The binder, a nanobody, covers a patch of beta strands and adjoining loops on a Mycoplasmopsis protein that contains the C-terminal domain of ribosome maturation factor RimP. The surface is chemically mixed, with acidic, basic and aliphatic side chains alongside accessible backbone. Every structure here is computed, and every verdict on binding is inferred from those models, with none measured.

Target sequence: MNWKEILQKEFGNDVFDAKIEKEDGITFLFVTSNYSDMNQVEELAKKISDFLNLNYENKMNFDSLSVQSKGVKLVYEIDELGELINEFIEVNLIKNLNKQEKFIGKLLEVNEDSILVEWNAKGQFRKQVIEKTNIKKVEKHIKF

Starting nanobody: EVQLVESGGGLVQAGGSLRLSCVASGIIIEENQMAWYRQPPGNERDWVATIYNDYTAYADSVKGRFTVSRDNAKNTLYLQMNSLEPEDTATYYCWDEDNEIWGQGTLVTVSS

Modelled complex:
Amino acid sequence: MNWKEILQKEFGNDVFDAKIEKEDGITFLFVTSNYSDMNQVEELAKKISDFLNLNYENKMNFDSLSVQSKGVKLVYEIDELGELINEFIEVNLIKNLNKQEKFIGKLLEVNEDSILVEWNAKGQFRKQVIEKTNIKKVEKHIKF
Amino acid sequence: EVQLVESGGGLVQAGGSLRLSCVASGIIIEENQMAWYRQPPGNERDWVATIYNDYTAYADSVKGRFTVSRDNAKNTLYLQMNSLEPEDTATYYCWDEDNEIWGQGTLVTVSS
Repeated sequence: MNWKEILQKEFGNDVFDAKIEKEDGITFLFVTSNYSDMNQVEELAKKISDFLNLNYENKMNFDSLSVQSKGVKLVYEIDELGELINEFIEVNLIKNLNKQEKFIGKLLEVNEDSILVEWNAKGQFRKQVIEKTNIKKVEKHIKF
Repeated sequence: EVQLVESGGGLVQAGGSLRLSCVASGIIIEENQMAWYRQPPGNERDWVATIYNDYTAYADSVKGRFTVSRDNAKNTLYLQMNSLEPEDTATYYCWDEDNEIWGQGTLVTVSS
């Protein structure tokens, strides 16, 4: 039973992967969602459970269903920054800009040689251009 | 003294064009991140455009209508504003991000 093919046919790109694995004597169908929003992951889990119960009741070779988001990639390479447009990021600098060793803000644009970040400068939303050659590290910033 | 002095504002009909200038003295702006901001009457100051070397960026509301540029020989920043709308009415400010200096502003009024 190829659960990845079955679930991708029904749910399209919402399902990244599906595999059968055993943990502590329990056989799981582990489904990885392309959603990173936990509300969407929970909604997808409901839809998958309903679909399986309706169409595969006596054909399931697993005891439990687990639907999880794709792991959050923490550190990004310079050539991957296009994936972070409109996301909140932390940019650590090689050389300080205006006494800042890092910027935490929203990535607005990525061009050939630089990026544009909107950041909160003591209550003022300002735009900072950062040269790619001055970037030490970029991480996705998880705001609580 | 270090100064940014804007000029070129005025009253213009909707659909018209204006070119704003910002002349810098006491500093050289060639290698600085420069920007235009605007403050509509009764509102907060909003970002309009940024220039750094050959890179330019614009607020969504002005993309395709406004162009930021500079003349390094004249130490002057420009904002070409085309297809002006009444919503563009504001005081326009020149900003030097590196030195954290505002100009005094130039008023643009766009009438219907």

Residues are numbered sequentially along each chain, not by an antibody scheme. In the starting model, the binder's Gln33, in CDR1, hydrogen-bonds to target Gln128 and to the backbone on either side of it. Framework Trp47 rests against target Leu116 and Lys127. In CDR2, Tyr52 and Tyr55 both lean on target Val129, while in CDR3, Trp95, Glu97 and Glu100 gather around target Arg126. Each variant is made from, and compared with, the best design so far, called the template.

Given Y52K, the binder will likely bind about as well as before. The CDR2 tyrosine lies against target Val129 and Glu131 and hydrogen-bonds to the latter. Lysine keeps only the Val129 contact and, despite its charge, forms no salt bridge. The lost hydrogen bond appears to be worth little, and the template stays as it is.

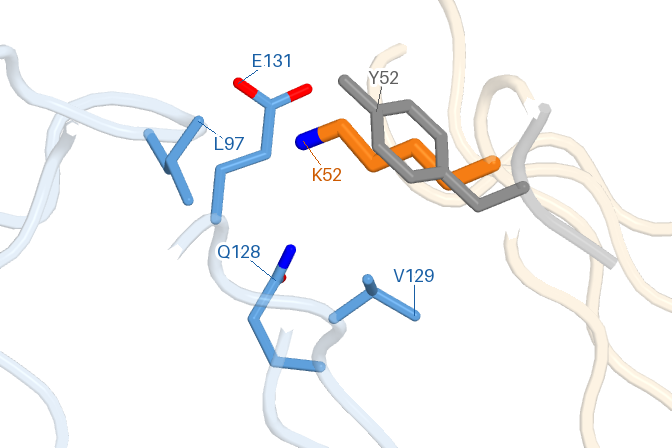
Y52K, with the old side chain in gray, the new one in orange, and target Leu97, Gln128, Val129 and Glu131 in blue. These views use one predicted model apiece and draw its polar contacts as dashes; some don't hold up in repeat predictions, and the text doesn't count them.

N53K, at the next CDR2 position, is predicted to leave binding about as it is. Asparagine only grazes target Glu131, whereas lysine forms a salt bridge with it. A surface ion pair must compete with water, which may explain the lack of gain. The change is not kept.

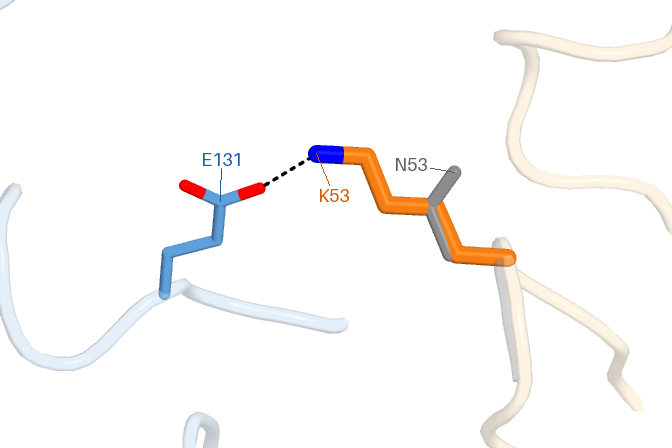
N53K beside target Glu131.

For the Y55N variant, the prediction is better binding. Tyrosine hydrogen-bonds to target Glu109 and spreads over Asn111, Leu116 and Val129. Asparagine instead hydrogen-bonds to target Ser114 and still touches Val129. Other contacts shift too: binder Asn53 replaces Tyr52 in bonding to target Glu131, binder Ala57 meets target Leu116, and binder Glu97 loses a backbone hydrogen bond with target Asn98. A smaller residue may let CDR2 settle more comfortably on the strands. This variant becomes the template.

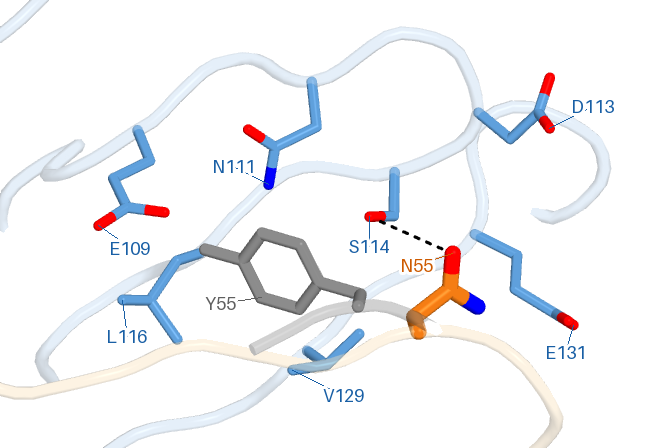
Y55N among target Glu109, Asn111, Ser114, Leu116 and Val129.

The predicted affinity of the E97D variant, set against the template, comes out ahead. Both acids form a salt bridge from CDR3 to target Arg126, but aspartate trades glutamate's packing against that residue for a backbone hydrogen bond. The shorter side chain may hold the charge in place with less flexibility to give up. E97D is carried forward.

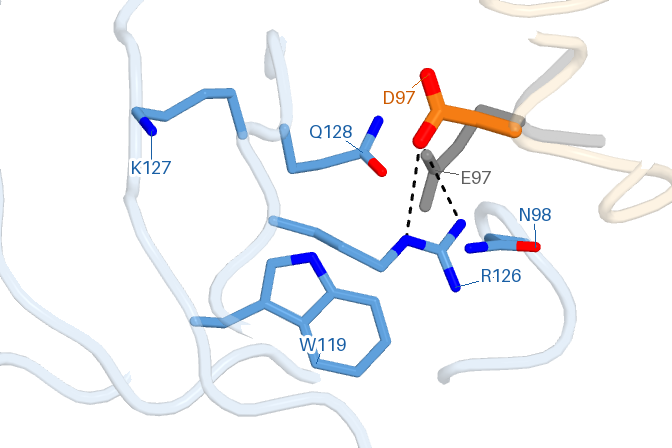
E97D with target Asn98, Trp119, Arg126, Lys127 and Gln128.

The variant with Y52M, N55R and Y58K is modelled as a far weaker binder than the template. Methionine keeps the tyrosine's contacts with target Leu97 and Val129 but loses Glu131. Arginine gives up the hydrogen bond to target Ser114 and gains a salt bridge to Asp113, while binder position 58 stays at the fringe of target Glu109. These contacts do not explain so large a loss, and the three CDR2 changes are discarded together.

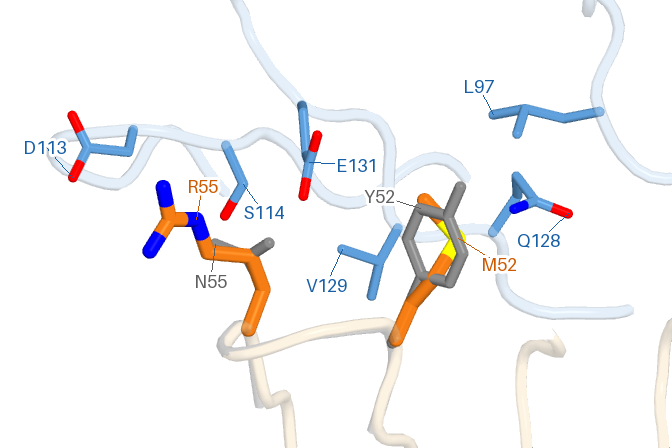
N55R and Y52M with target Leu97, Asp113, Ser114, Val129 and Glu131.

If the binder receives Q33H, W95E and D98T, it will likely bind far worse. In the template, Gln33 hydrogen-bonds along the target strand from Lys127 to Val129, while CDR3's Trp95 and Asp98 only brush target Arg126 and Asn98, respectively. The variant cannot be placed reliably on the target, so its contacts are unknown and no single change can be blamed. The template stands.

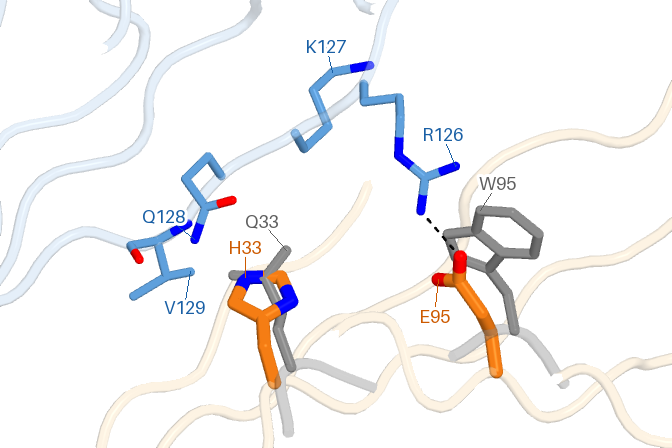
Q33H and W95E with target Arg126, Lys127, Gln128 and Val129.

D98Y in the binder leaves predicted binding about the same. Where aspartate hardly reaches target Asn98, tyrosine lies against both Asn98 and Lys99 and makes backbone hydrogen bonds with them. The added contact with this target loop brings no evident benefit, and the change is set aside.

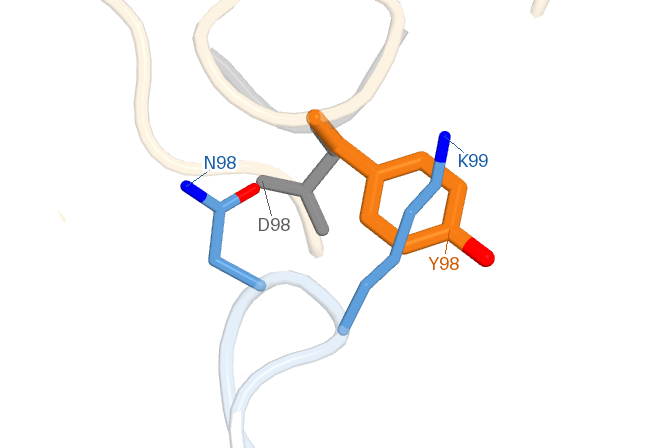
D98Y beside target Asn98 and Lys99.

With Y58K alone, the expectation is weaker binding. Tyrosine and lysine both sit at the limit of contact with target Glu109, so the interface offers no explanation. The ring may help support the nanobody's own structure at the end of CDR2. Tyr58 stays.

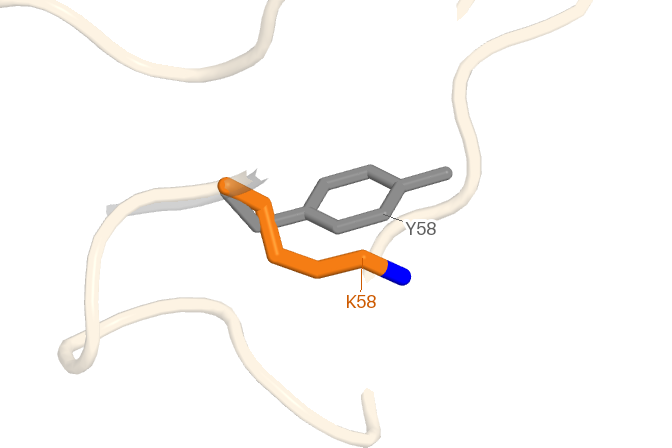
Y58K, with no target residue near enough to be drawn.

The computed affinity of the E100N variant falls behind the template's. The CDR3 glutamate forms a salt bridge with target Arg126, which neutral asparagine scarcely touches. Binder Trp95 now leans on that arginine, but apparently cannot make up for the lost charge pair. Glu100 is retained.

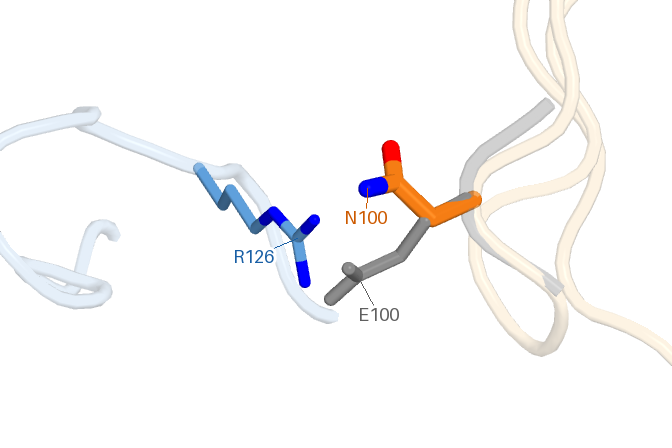
E100N beside target Arg126.

The variant with Y52L, N53R and D98Y is predicted to be a stronger binder than the template. Leucine keeps the nonpolar contacts with target Leu97 and Val129 and drops the one with Glu131. Arginine replaces asparagine's hydrogen bond to that glutamate with a salt bridge. Binder Tyr98 again makes backbone hydrogen bonds with target Asn98 and Lys99, while binder Asn55 slips off target Val129. Since D98Y was neutral alone, the gain may come from the CDR2 pair or from all three together. All three pass into the new template.

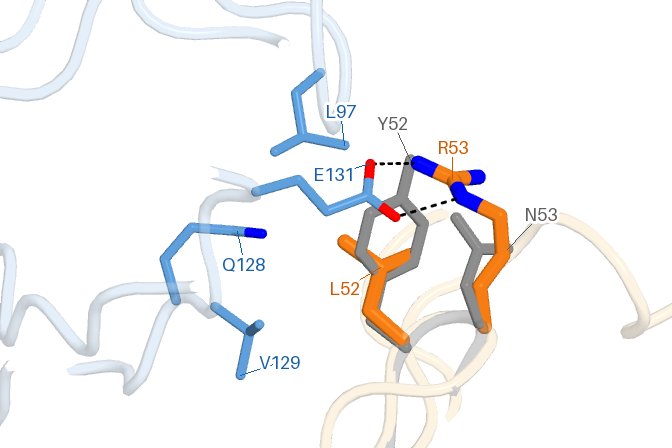
Y52L and N53R with target Leu97, Gln128, Val129 and Glu131.

Given L52T, R53I and D97S, the binder is expected to bind far worse. The changes remove the leucine that meets target Leu97 and Val129, the arginine paired with target Glu131, and an aspartate that by now only skims target Asn98, Arg126 and Lys127. No dependable binding geometry emerges. Losing nonpolar and charged contacts together is a plausible cause, and the variant is dropped.

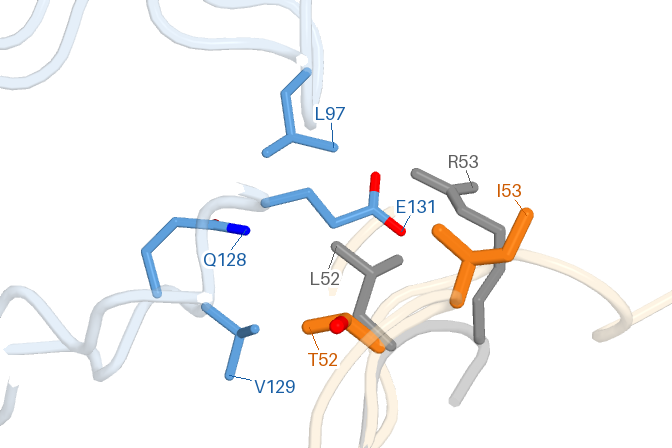
L52T and R53I laid onto the template's pose, with target Leu97, Gln128, Val129 and Glu131.

Q33S in CDR1 makes little difference to modelled binding. Serine keeps a hydrogen bond to target Gln128 but loses glutamine's bonds to the backbone of Lys127 and Val129. Elsewhere, binder Asn55 and Tyr98 lose hydrogen bonds, while Leu52, Trp95 and Tyr98 gain packing, which may compensate. The template keeps Gln33.

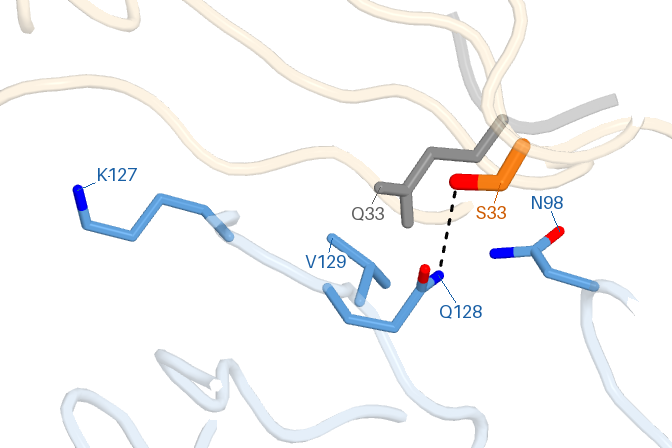
Q33S with target Asn98, Lys127, Gln128 and Val129.

For the Y98H variant, the prediction is much the same binding. Histidine rests on target Lys99 as tyrosine does, but lacks the backbone hydrogen bonds with Asn98 and Lys99, suggesting that these contribute little. The template is unchanged.

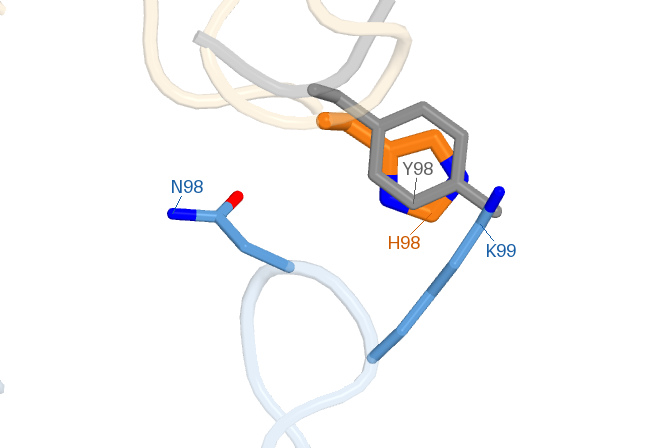
Y98H beside target Asn98 and Lys99.

The predicted affinity of the variant with Y58V, D97K and E100I comes out far behind the template's. The model finds no convincing placement for it. Binder Tyr58 and Asp97 make only marginal contacts in the template, but Glu100 supplies the salt bridge to target Arg126. Removing both acids and adding a lysine near that arginine is probably unfavorable, although losing the tyrosine may also matter. None of the changes is kept.

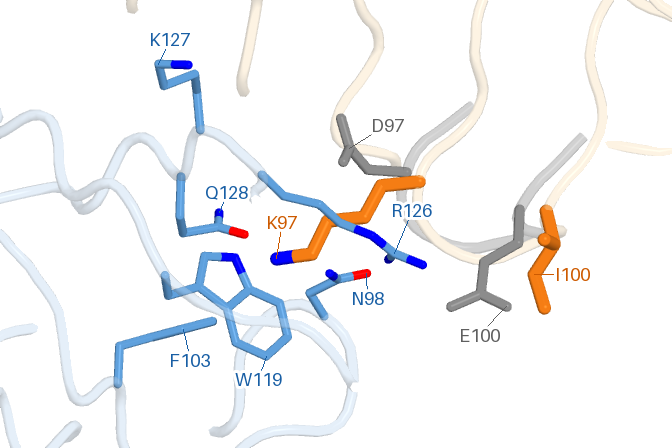
E100I and D97K laid onto the template's pose, with target residues including Asn98, Arg126 and Lys127.

The D97F variant is computed to be a weaker binder than the template. Phenylalanine presses against target Asn98 and Lys127, which aspartate only skims, and binder Tyr37 and Thr50 gain hydrogen bonds. However, binder Gln33 loses its bond to the backbone of target Lys127, and binder Tyr98 its bond to target Asn98. Either the bulky ring or the loss of an acid beside basic residues could be responsible. Asp97 remains.

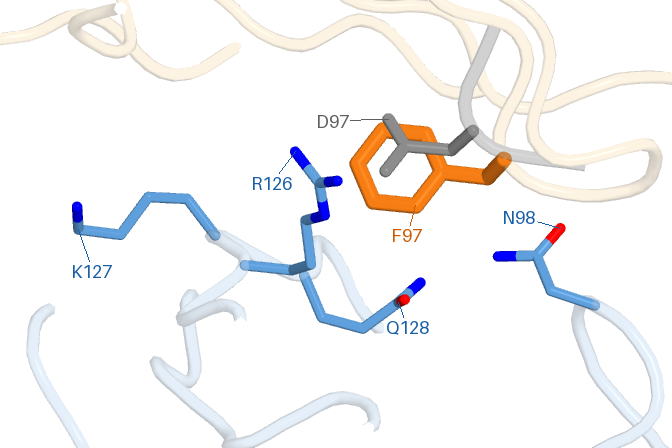
D97F with target Asn98, Arg126, Lys127 and Gln128.

If the binder is given N55L, it will likely bind no differently. Leucine cannot make asparagine's hydrogen bond to target Ser114, but it still touches that residue and reaches Val129 and Glu131 as well. Moderate size thus seems to matter more than polarity at this CDR2 position. Asn55 is kept.

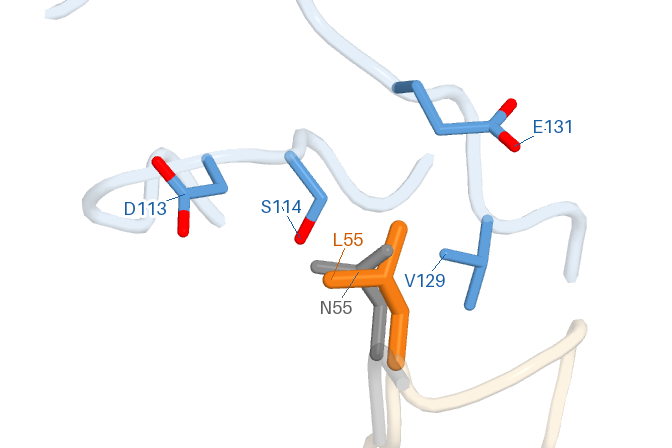
N55L with target Asp113, Ser114, Val129 and Glu131.

L52F, R53Q and W95I together are predicted to weaken binding greatly. Phenylalanine preserves leucine's contacts with target Leu97 and Val129, but glutamine forfeits the salt bridge to Glu131, and isoleucine loses tryptophan's faint contact with Arg126. Binder Tyr98 also loses its backbone hydrogen bonds and shifts from target Lys99 to Asn98. The effects cannot be separated, and the template stands.

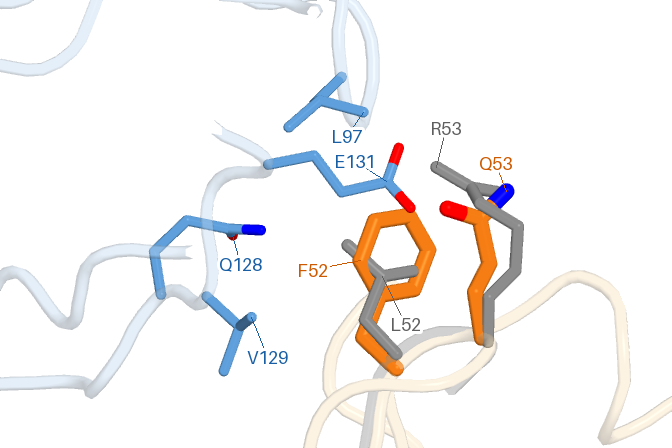
L52F and R53Q with target Leu97, Gln128, Val129 and Glu131.

With Y98F, the expectation is about equal binding. Phenylalanine keeps the packing on target Lys99 and the backbone hydrogen bond with Asn98, losing only the bond with Lys99. The tyrosine hydroxyl appears dispensable, and the change is not adopted.

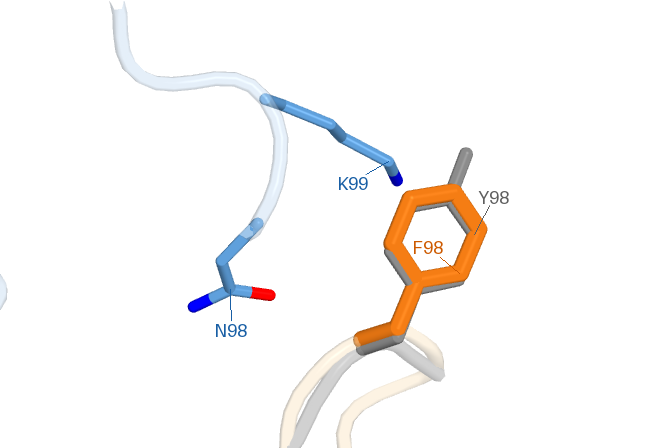
Y98F beside target Asn98 and Lys99.

The best design overall carries Y52L, N53R, Y55N, E97D and D98Y. It is predicted to bind far better than the starting nanobody, with moderate confidence in the modelled interface.

Final sequence: EVQLVESGGGLVQAGGSLRLSCVASGIIIEENQMAWYRQPPGNERDWVATILRDNTAYADSVKGRFTVSRDNAKNTLYLQMNSLEPEDTATYYCWDDYNEIWGQGTLVTVSS

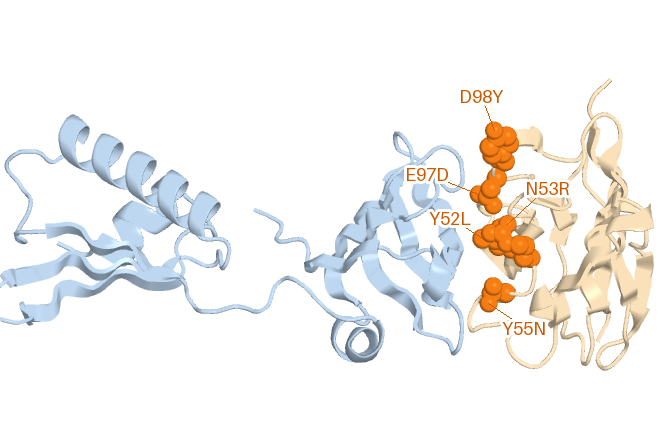
The whole final complex, with the target in pale blue, the binder in pale orange, and side chains that differ from the start as orange spheres.

The predictions favor a binder that meets each part of this mixed surface with suitable chemistry. In CDR2, they favor a medium-sized residue at position 55, asparagine or leucine rather than tyrosine, beside target Ser114. They also favor nonpolar Leu52 against target Leu97 and Val129 together with basic Arg53 opposite target Glu131, although that benefit appears only in a combination that includes Tyr98. Binder Trp47, Ala57 and Lys63 round out the modelled interface, meeting target Lys127, Leu116 and Glu109, respectively. In CDR1, glutamine or serine at position 33 can supply the hydrogen bond to target Gln128.

In CDR3, the predictions favor acids near target Arg126: glutamate at position 100 for the salt bridge and the shorter aspartate at 97. Position 98 is permissive, accepting tyrosine, histidine or phenylalanine against target Lys99. The changes to avoid are a neutral amide at 100, a bulky ring at 97 and lysine in place of Tyr58. Replacing Trp95 or Arg53 also calls for caution, though the evidence comes only from variants with several changes. An added salt bridge or hydrogen bond is not, by itself, a reason to expect tighter binding to this target.